# Minibinder side chains at a helix and loop site on a bacterial thioesterase domain-containing protein

This site on a bacterial thioesterase domain-containing protein poses a problem of mixed chemistry. Leucine and isoleucine side chains lie among histidines, acidic residues, glutamines and exposed backbone, so a binder has to cover greasy surface while compensating polar groups for the water they lose.

Target sequence: MTMTHELGLHLNGLEQLQIMLDQDLRCPIAKTLDIKMVEAEDGRAVFEATPDKHLYNPNYFVHGGFSATMMDFACGYASMSKIPAGKSVSTIDLKVSYHRPINKDTGLLRAEGIVTSSGKRVIFSEAKLTDQDGRLYVSATSSVLVFNLE

Starting minibinder, 93 residues: GESTYQKIRRKGLSRIKSMAKWESKKATPEEAKEIWALAAKHAKAFQKELEAFRKANGIDADDVDGMTKEQTKAGRYIASANYLEALNAVQNR

Folding the sequences together gives this model.
């Protein structure tokens, strides 16, 4: 049983994302990290979070793994928006570049993922993590494998 | 053109119908009859709830610009909630 089963196997990827957006449905890791999808369009997905000190690394900045998780969501869900019913995506790679440190005072972060190339078997995407002033904190590129659920 | 209200109603109904059609593909004739009955029940409930929402908010169904951003979000929530209720009812029949 997967979220796709709970949403309906007949739905394409974008339809699944739009129901998840409308109902604020989150997969378990997104609930744990308090990451919320706020926009979903063909080839584009946007997530928001306001990380606090519970996500700190030993240097008392927001852990790079949290930022990577936001990038993976943005890239992966943007890619999911491109697939037909009966398929899913699985990340092949995620390359993350860290530009600025994040702490509890940084505030609301916005991760925007955009598909850059969409093929039958592989989808390429990029993402940026910015604050409300548009300052760039993290950038990423990713590719995902498109596979059949059956 | 099609107003935002009309689009929400159309897409919400289409989503329930598509679910029933999909679920019926692997069903016996008797199971398919039950699936379509559940879909019709939930489609009716959706239309009733959406119309009550429209009236409560003074929304003109034919006005292309008749819904605010907040009302549009609420309307889409009504549509997706009724769809999920329909899906759950069919899957747990």
């Amino acid at each position: 049983m997967t979220m796709t089963h709970e949403l309906g196997l007949h739905l394409n990827g974008l339809e699944q994302l739009q129901i998840m957006l409308d109902q604020d449905l989150r997969c378990p890791i997104a609930k744990t990290l308090d990451i919320k999808m706020v926009e979903a369009e063909d080839g584009r997905a946007v997530f928001e979070a306001t990380p606090d000190k519970h996500l700190y690394n030993p240097n008392y900045f927001v852990h790079g793994g949290f930022s990577a998780t936001m990038m993976d969501f943005a890239c992966g869900y943007a890619s999911m928006s491109k697939i037909p019913a009966g398929k899913s995506v699985s990340t092949i790679d995620l390359k993350v570049s860290y530009h600025r440190p994040i702490n509890k005072d940084t505030g609301l972060l916005r991760a925007e993922g955009i598909v850059t190339s969409s093929g039958k078997r592989v989808i390429f995407s990029e993402a940026k993590l910015t604050d409300q002033d548009g300052r760039l904190y993290v950038s990423a590129t990713s590719s995902v494998l498109v596979f059949n659920l059956e | 053109g099609e107003s935002t209200y009309q689009k929400i109603r159309r897409k919400g109904l289409s989503r329930i119908k598509s679910m029933a059609k999909w679920e019926s593909k692997k069903a016996t004739p008797e199971e398919a009859k039950e699936i379509w009955a559940l879909a019709a029940k939930h489609a009716k409930a959706f239309q009733k709830e959406l119309e009550a929402f429209r009236k409560a908010n003074g929304i003109d169904a034919d006005d292309v610009d008749g819904m605010t951003k907040e009302q549009t979000k609420a309307g889409r929530y009504i549509a997706s909630a009724n769809y999920l209720e329909a899906l759950n009812a069919v899957q747990n029949r």

All structures and binding effects described here come from computation, not from experiment. The binder meets the target with helices 1 and 3. Each variant is made from, and compared with, the reference, meaning the best design up to that point.

## Helices 1 and 3 around target His10 and Asp22

Tyr83Met replaces a helix 3 tyrosine that rests against target His10 and Ile19 and hydrogen bonds to His10 and the backbone of Leu7. The mutation is predicted to be severely damaging, and the variant has no reliable placement on the target. Methionine is hydrophobic but has neither a flat ring nor a hydroxyl, so it probably cannot reproduce this combination of packing and polar bonding.

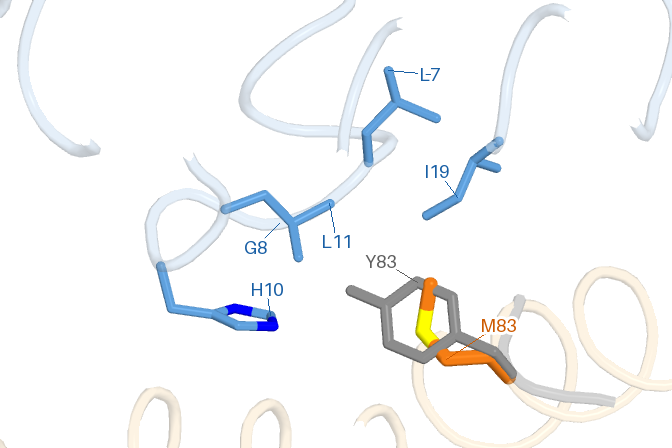
Binder Tyr83Met near target Leu7, His10 and Ile19, with the old side chain in gray, the new one in orange and target residues in blue. Only one of the repeated predictions is pictured each time, with dashes for its possible hydrogen bonds; the description keeps to bonds found in a majority of the models.

Arg76Asn alters a helix 3 residue that lies against target Asp22 and forms a salt bridge with it. This is predicted to weaken binding greatly, and no dependable complex emerges. Asparagine is neutral and much shorter, which makes loss of the charge pair the likely cause.

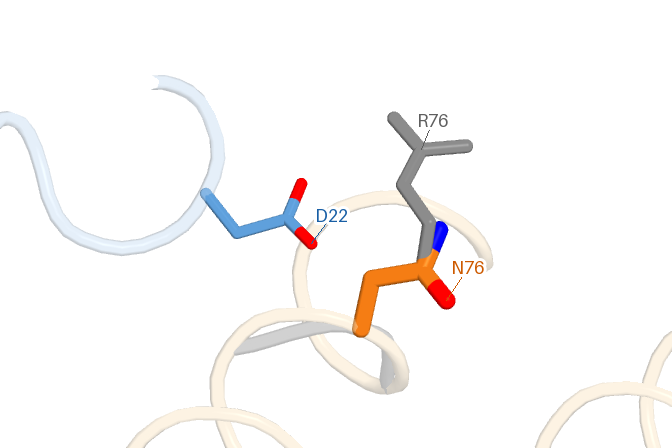
Binder Arg76Asn beside target Asp22.

On helix 1, Trp22Ser changes the side chain covering target loop residues Leu9 and His10. The predicted effect is highly damaging, with the binder's position left uncertain. A small polar serine presumably cannot cover the surface that the broad indole ring does.

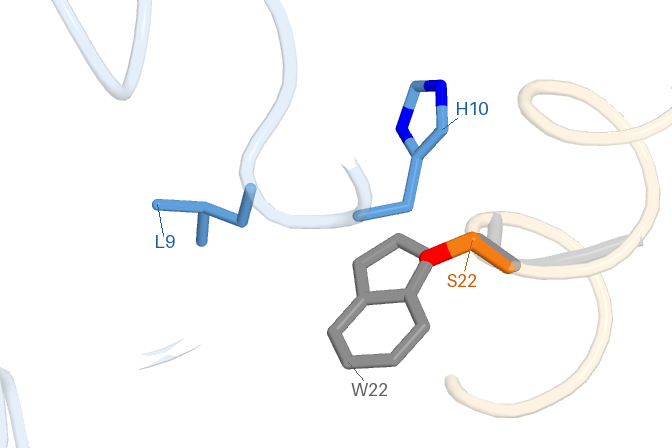
Binder Trp22Ser with target Leu9 and His10.

Trp22Thr puts a branched side chain in place of the same tryptophan over target Leu9 and His10. It too is predicted to weaken binding sharply, again without a settled binding mode. Threonine's additional methyl group appears to be no substitute for a large aromatic face.

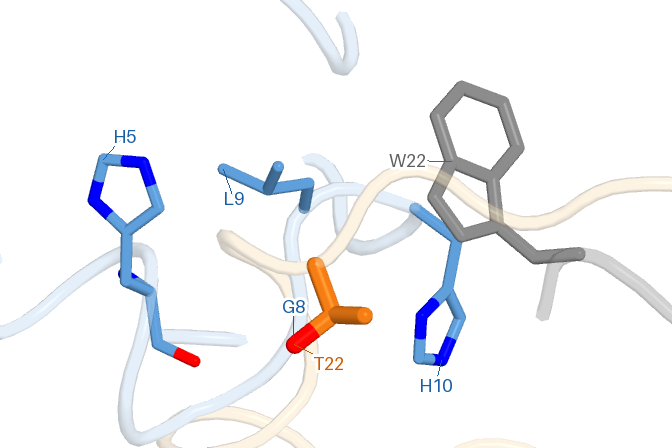
Binder Trp22Thr with target His5, Gly8, Leu9 and His10.

## Along helix 3, near target Ile19 and Gln23

Tyr77Leu changes a residue that leans on target Gln23 and hydrogen bonds to it through the binder's backbone. The mutation is predicted to be damaging, though less so than the preceding ones. The modelled complex is too uncertain to assign new contacts. Since leucine has the same backbone groups, the trouble may be a branched, wholly nonpolar side chain at a polar part of the site.

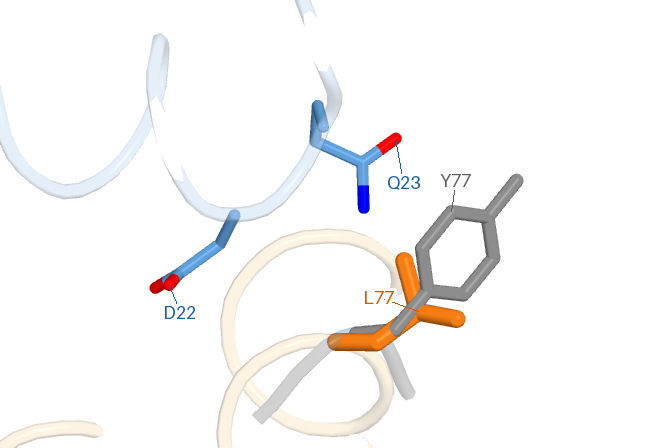
Binder Tyr77Leu next to target Asp22 and Gln23.

Thr72Glu introduces a negative charge at a helix 3 position with no consistent target contact. A large loss of binding is predicted, and the variant cannot be placed with confidence. The contacts do not explain this result.

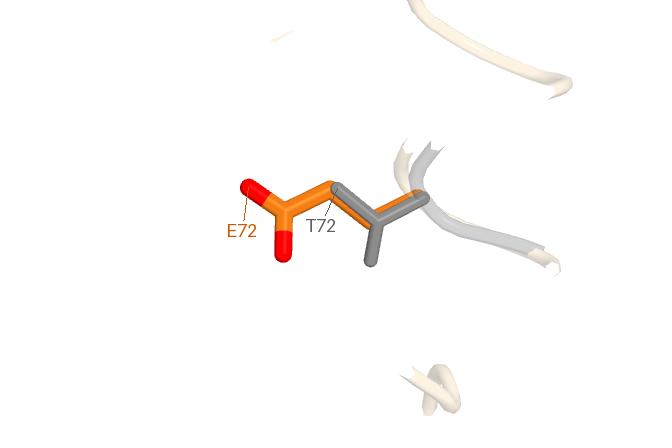
Binder Thr72Glu, with no target residue near enough to be drawn.

Leu84Phe puts an aromatic ring where leucine sits against target Ile19 and Gln23. It is predicted to be very damaging, leaving no trustworthy arrangement of the two chains. Both side chains are hydrophobic, so shape is the likelier issue: the larger, rigid ring may not fit the space that leucine fills.

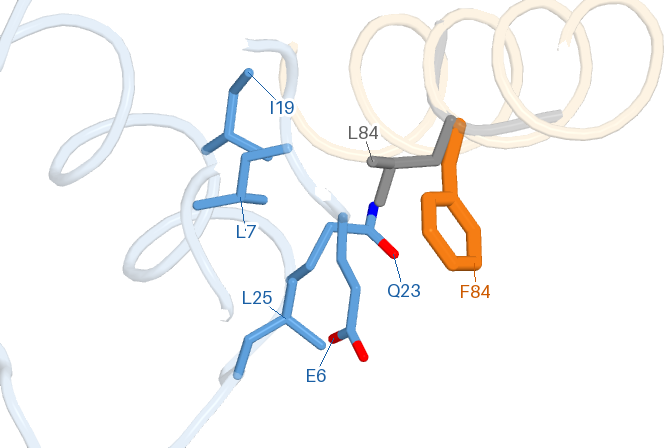
Binder Leu84Phe among target Leu7, Ile19, Gln23 and Leu25.

Tyr83Phe removes only the hydroxyl from the tyrosine that contacts target His10 and Ile19 and hydrogen bonds to His10 and the Leu7 backbone. This is predicted to weaken binding, although less than methionine does here. The binding geometry is again unresolved. Taken together, the variants suggest that the ring supplies useful packing and that the hydroxyl makes its own contribution through hydrogen bonding.

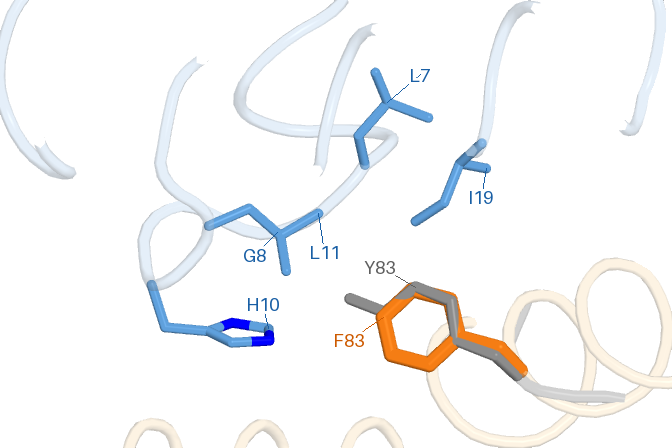
Binder Tyr83Phe with target Leu7, His10, Leu11 and Ile19.

Ala81Arg places a long, charged side chain where alanine only grazes target Gln23. The mutation is predicted to be advantageous, and this variant becomes the reference. Arginine also makes only marginal contact with Gln23, so no new interaction accounts for the gain. It may suit a partly exposed position facing a site with acidic residues.

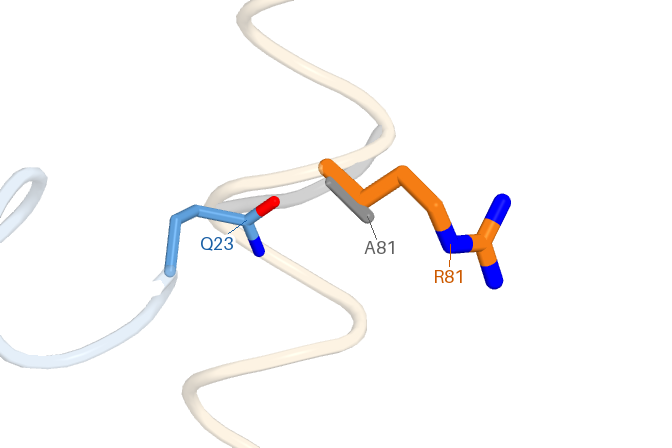
Binder Ala81Arg beside target Gln23.

Arg81Leu exchanges that arginine, at the fringe of target Gln23, for a hydrophobic residue. Binding is predicted to weaken greatly, so Arg81 stays. No reliable complex is available to show why, but a bulky nonpolar group may be less suitable at this polar rim than either a small or a charged one.

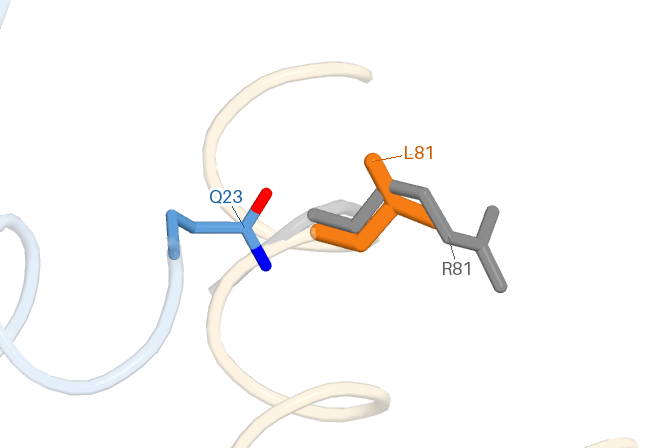
Binder Arg81Leu beside target Gln23.

## Helix 3 from target Leu7 to Gln23

Leu87Tyr changes a residue near the end of helix 3 that rests on target Leu7. It is predicted to strengthen binding substantially and joins Arg81 in the reference. The tyrosine lies across target Glu6, Leu7 and Gly8 and hydrogen bonds to the backbone of His5, while binder Trp22 loses its contact with target Leu9. The wider footprint and the new polar anchor probably outweigh that loss.

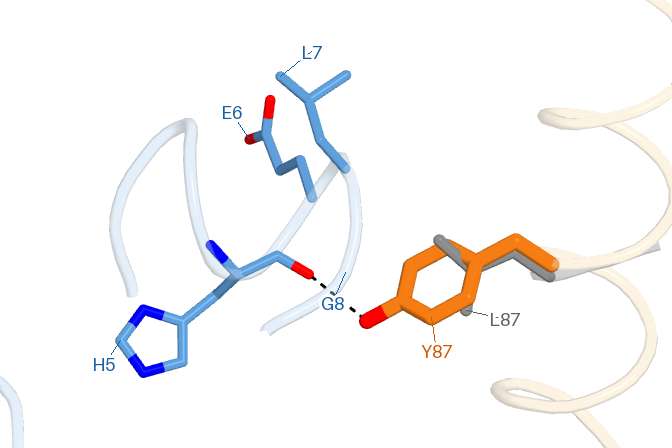
Binder Leu87Tyr against target His5, Glu6, Leu7 and Gly8.

Ser80Lys lengthens a small side chain that touches target Gln23 and hydrogen bonds to it. The change is predicted to be severely damaging, and the binder has no well-defined position afterward. Lysine probably crowds a closely packed part of the interface while giving up serine's short-range hydrogen bond.

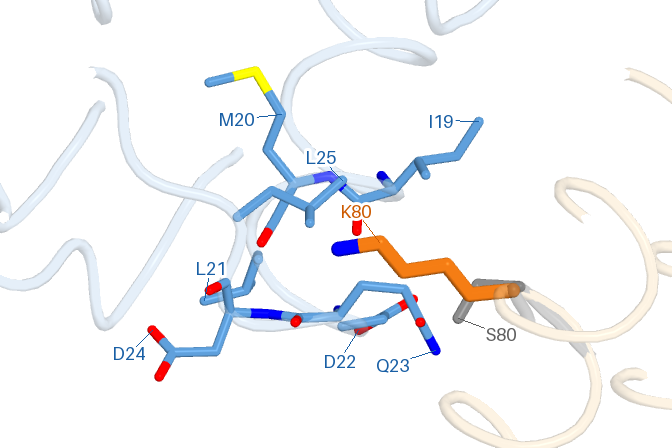
Binder Ser80Lys with the target segment from Ile19 to Leu25.

Asn88Met replaces a residue that just brushes target Glu6. It is predicted to be tolerated, with essentially no change in binding, and the reference keeps Asn88. Methionine makes no persistent target contact, which suggests that this position contributes little to the interface.

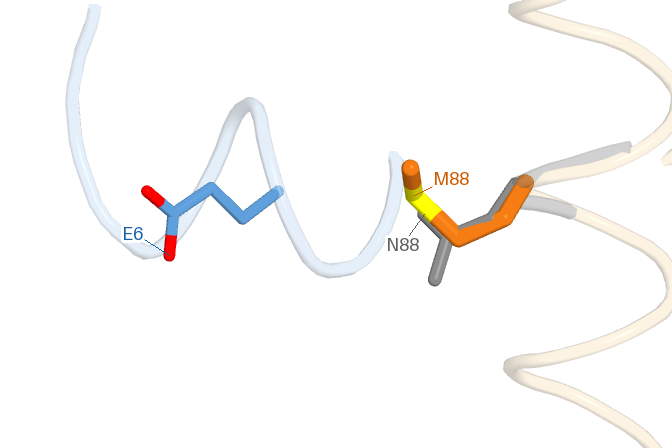
Binder Asn88Met near target Glu6.

Tyr77Asn puts a small amide in place of the ring lying on target Gln23, at the position whose backbone hydrogen bonds to that residue. The prediction is that it is tolerated without gain, so Tyr77 is retained. Asparagine loses the packing, preserves the backbone bond to Gln23 and adds a hydrogen bond to the backbone of target Asp22. That polar contact may compensate for the ring in a way leucine cannot, although Tyr77Leu belongs to an earlier reference and the comparison is indirect.

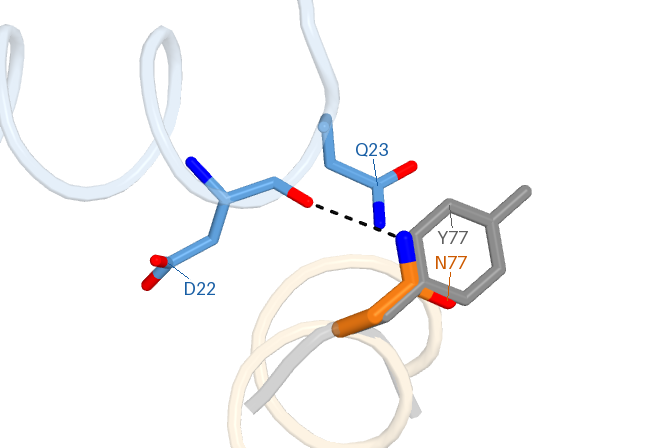
Binder Tyr77Asn next to target Asp22 and Gln23.

## Helices 1 and 3 on either side of the target His10 loop

Arg15Leu removes a positive charge from helix 1, where the arginine lies against target Ile19. This is predicted to strengthen binding, and Leu15 is carried forward with Arg81 and Tyr87. Leucine gives up the Ile19 contact and only skims target His10 and Leu11, so added packing is an unlikely explanation. The benefit may come from no longer holding a charged group against hydrophobic surface.

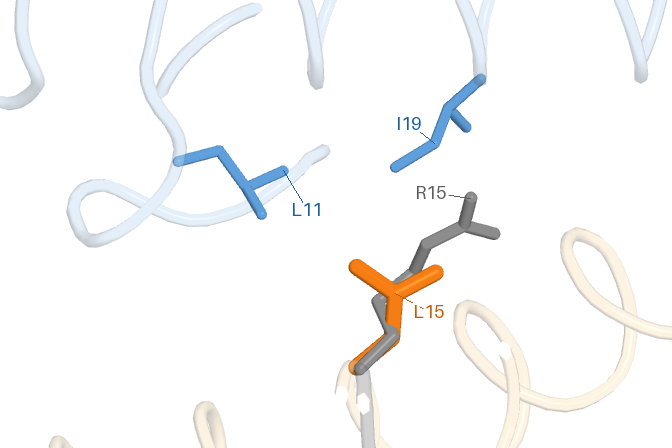
Binder Arg15Leu with target Leu11 and Ile19.

Leu15Tyr enlarges the residue now in light contact with target His10 and Leu11. It is predicted to be tolerated, about level with the reference, which keeps Leu15. Tyrosine reaches target Glu15 and Ile19, while elsewhere binder Lys73 comes close to the like-charged target Lys36. Extra packing and repulsion may offset each other, or being uncharged may simply matter more than size here.

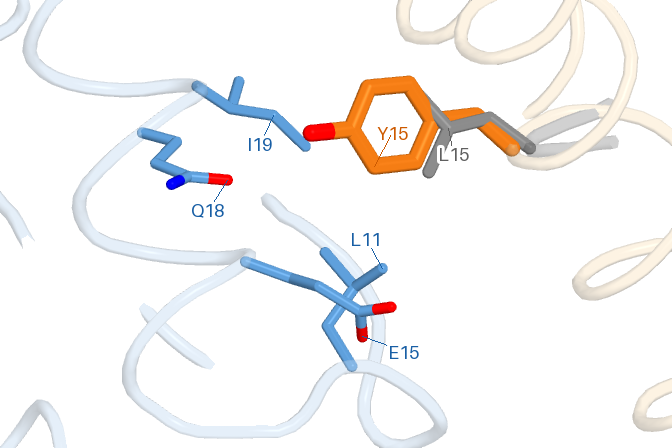
Binder Leu15Tyr with target Leu11, Glu15, Gln18 and Ile19.

Tyr87Phe takes the hydroxyl from the tyrosine that spans target Glu6, Leu7 and Gly8 and bonds to the His5 backbone. The mutation is predicted to be damaging, and Tyr87 remains. Phenylalanine packs against the same residues but lacks the hydrogen bond, which points to that bond as part of tyrosine's advantage.

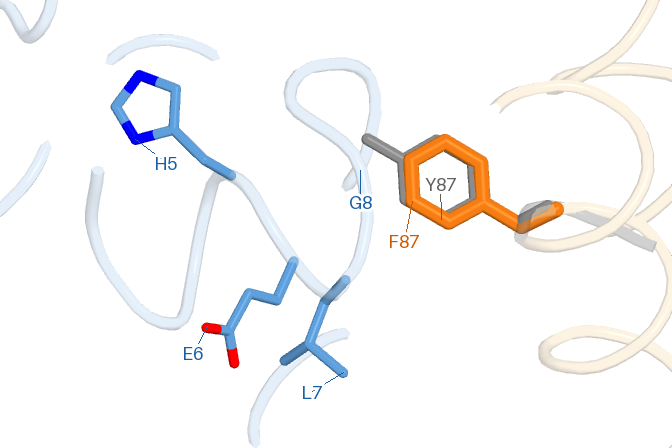
Binder Tyr87Phe against target His5, Glu6, Leu7 and Gly8.

## The whole interface

The best design combines Arg15Leu, Ala81Arg and Leu87Tyr. It is predicted to bind much more strongly than the starting design, and its interface is modelled with confidence.

Final sequence: GESTYQKIRRKGLSLIKSMAKWESKKATPEEAKEIWALAAKHAKAFQKELEAFRKANGIDADDVDGMTKEQTKAGRYIASRNYLEAYNAVQNR

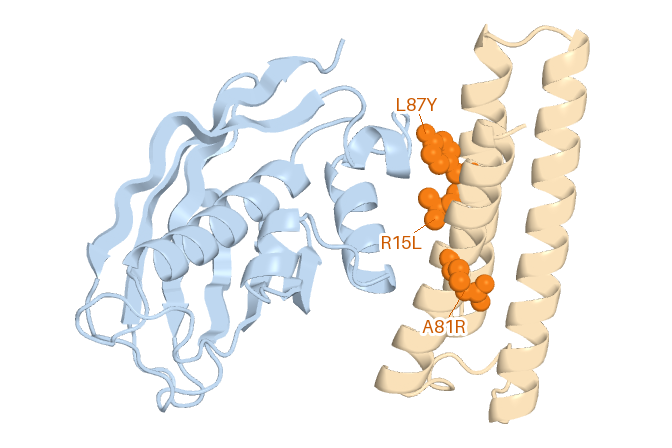
The final complex, with the target in pale blue, the binder in pale orange and the side chains from Arg15Leu, Ala81Arg and Leu87Tyr as orange spheres.

The predictions favor an interface carried mainly by helix 3, with side chains that pack and make polar bonds at once. Binder positions 83 and 87 both prefer tyrosine, whose ring covers target surface while its hydroxyl reaches target backbone. Binder Arg76 supplies a positive partner for target Asp22, and the small polar Ser80 and aliphatic Leu84 fit against target Ile19 and Gln23. On helix 1, a large aromatic at position 22 covers target His10 alongside binder Met19, which is not varied here.

At the binder's margins, the predictions favor an uncharged leucine or tyrosine at 15, arginine at 81, and tyrosine or asparagine at 77, while 88 accepts asparagine or methionine. They argue against removing the hydroxyl at 83 or 87, shrinking Trp22, giving up the Arg76 salt bridge, and placing lysine at 80, phenylalanine at 84, leucine at 77 or 81, or glutamate at 72.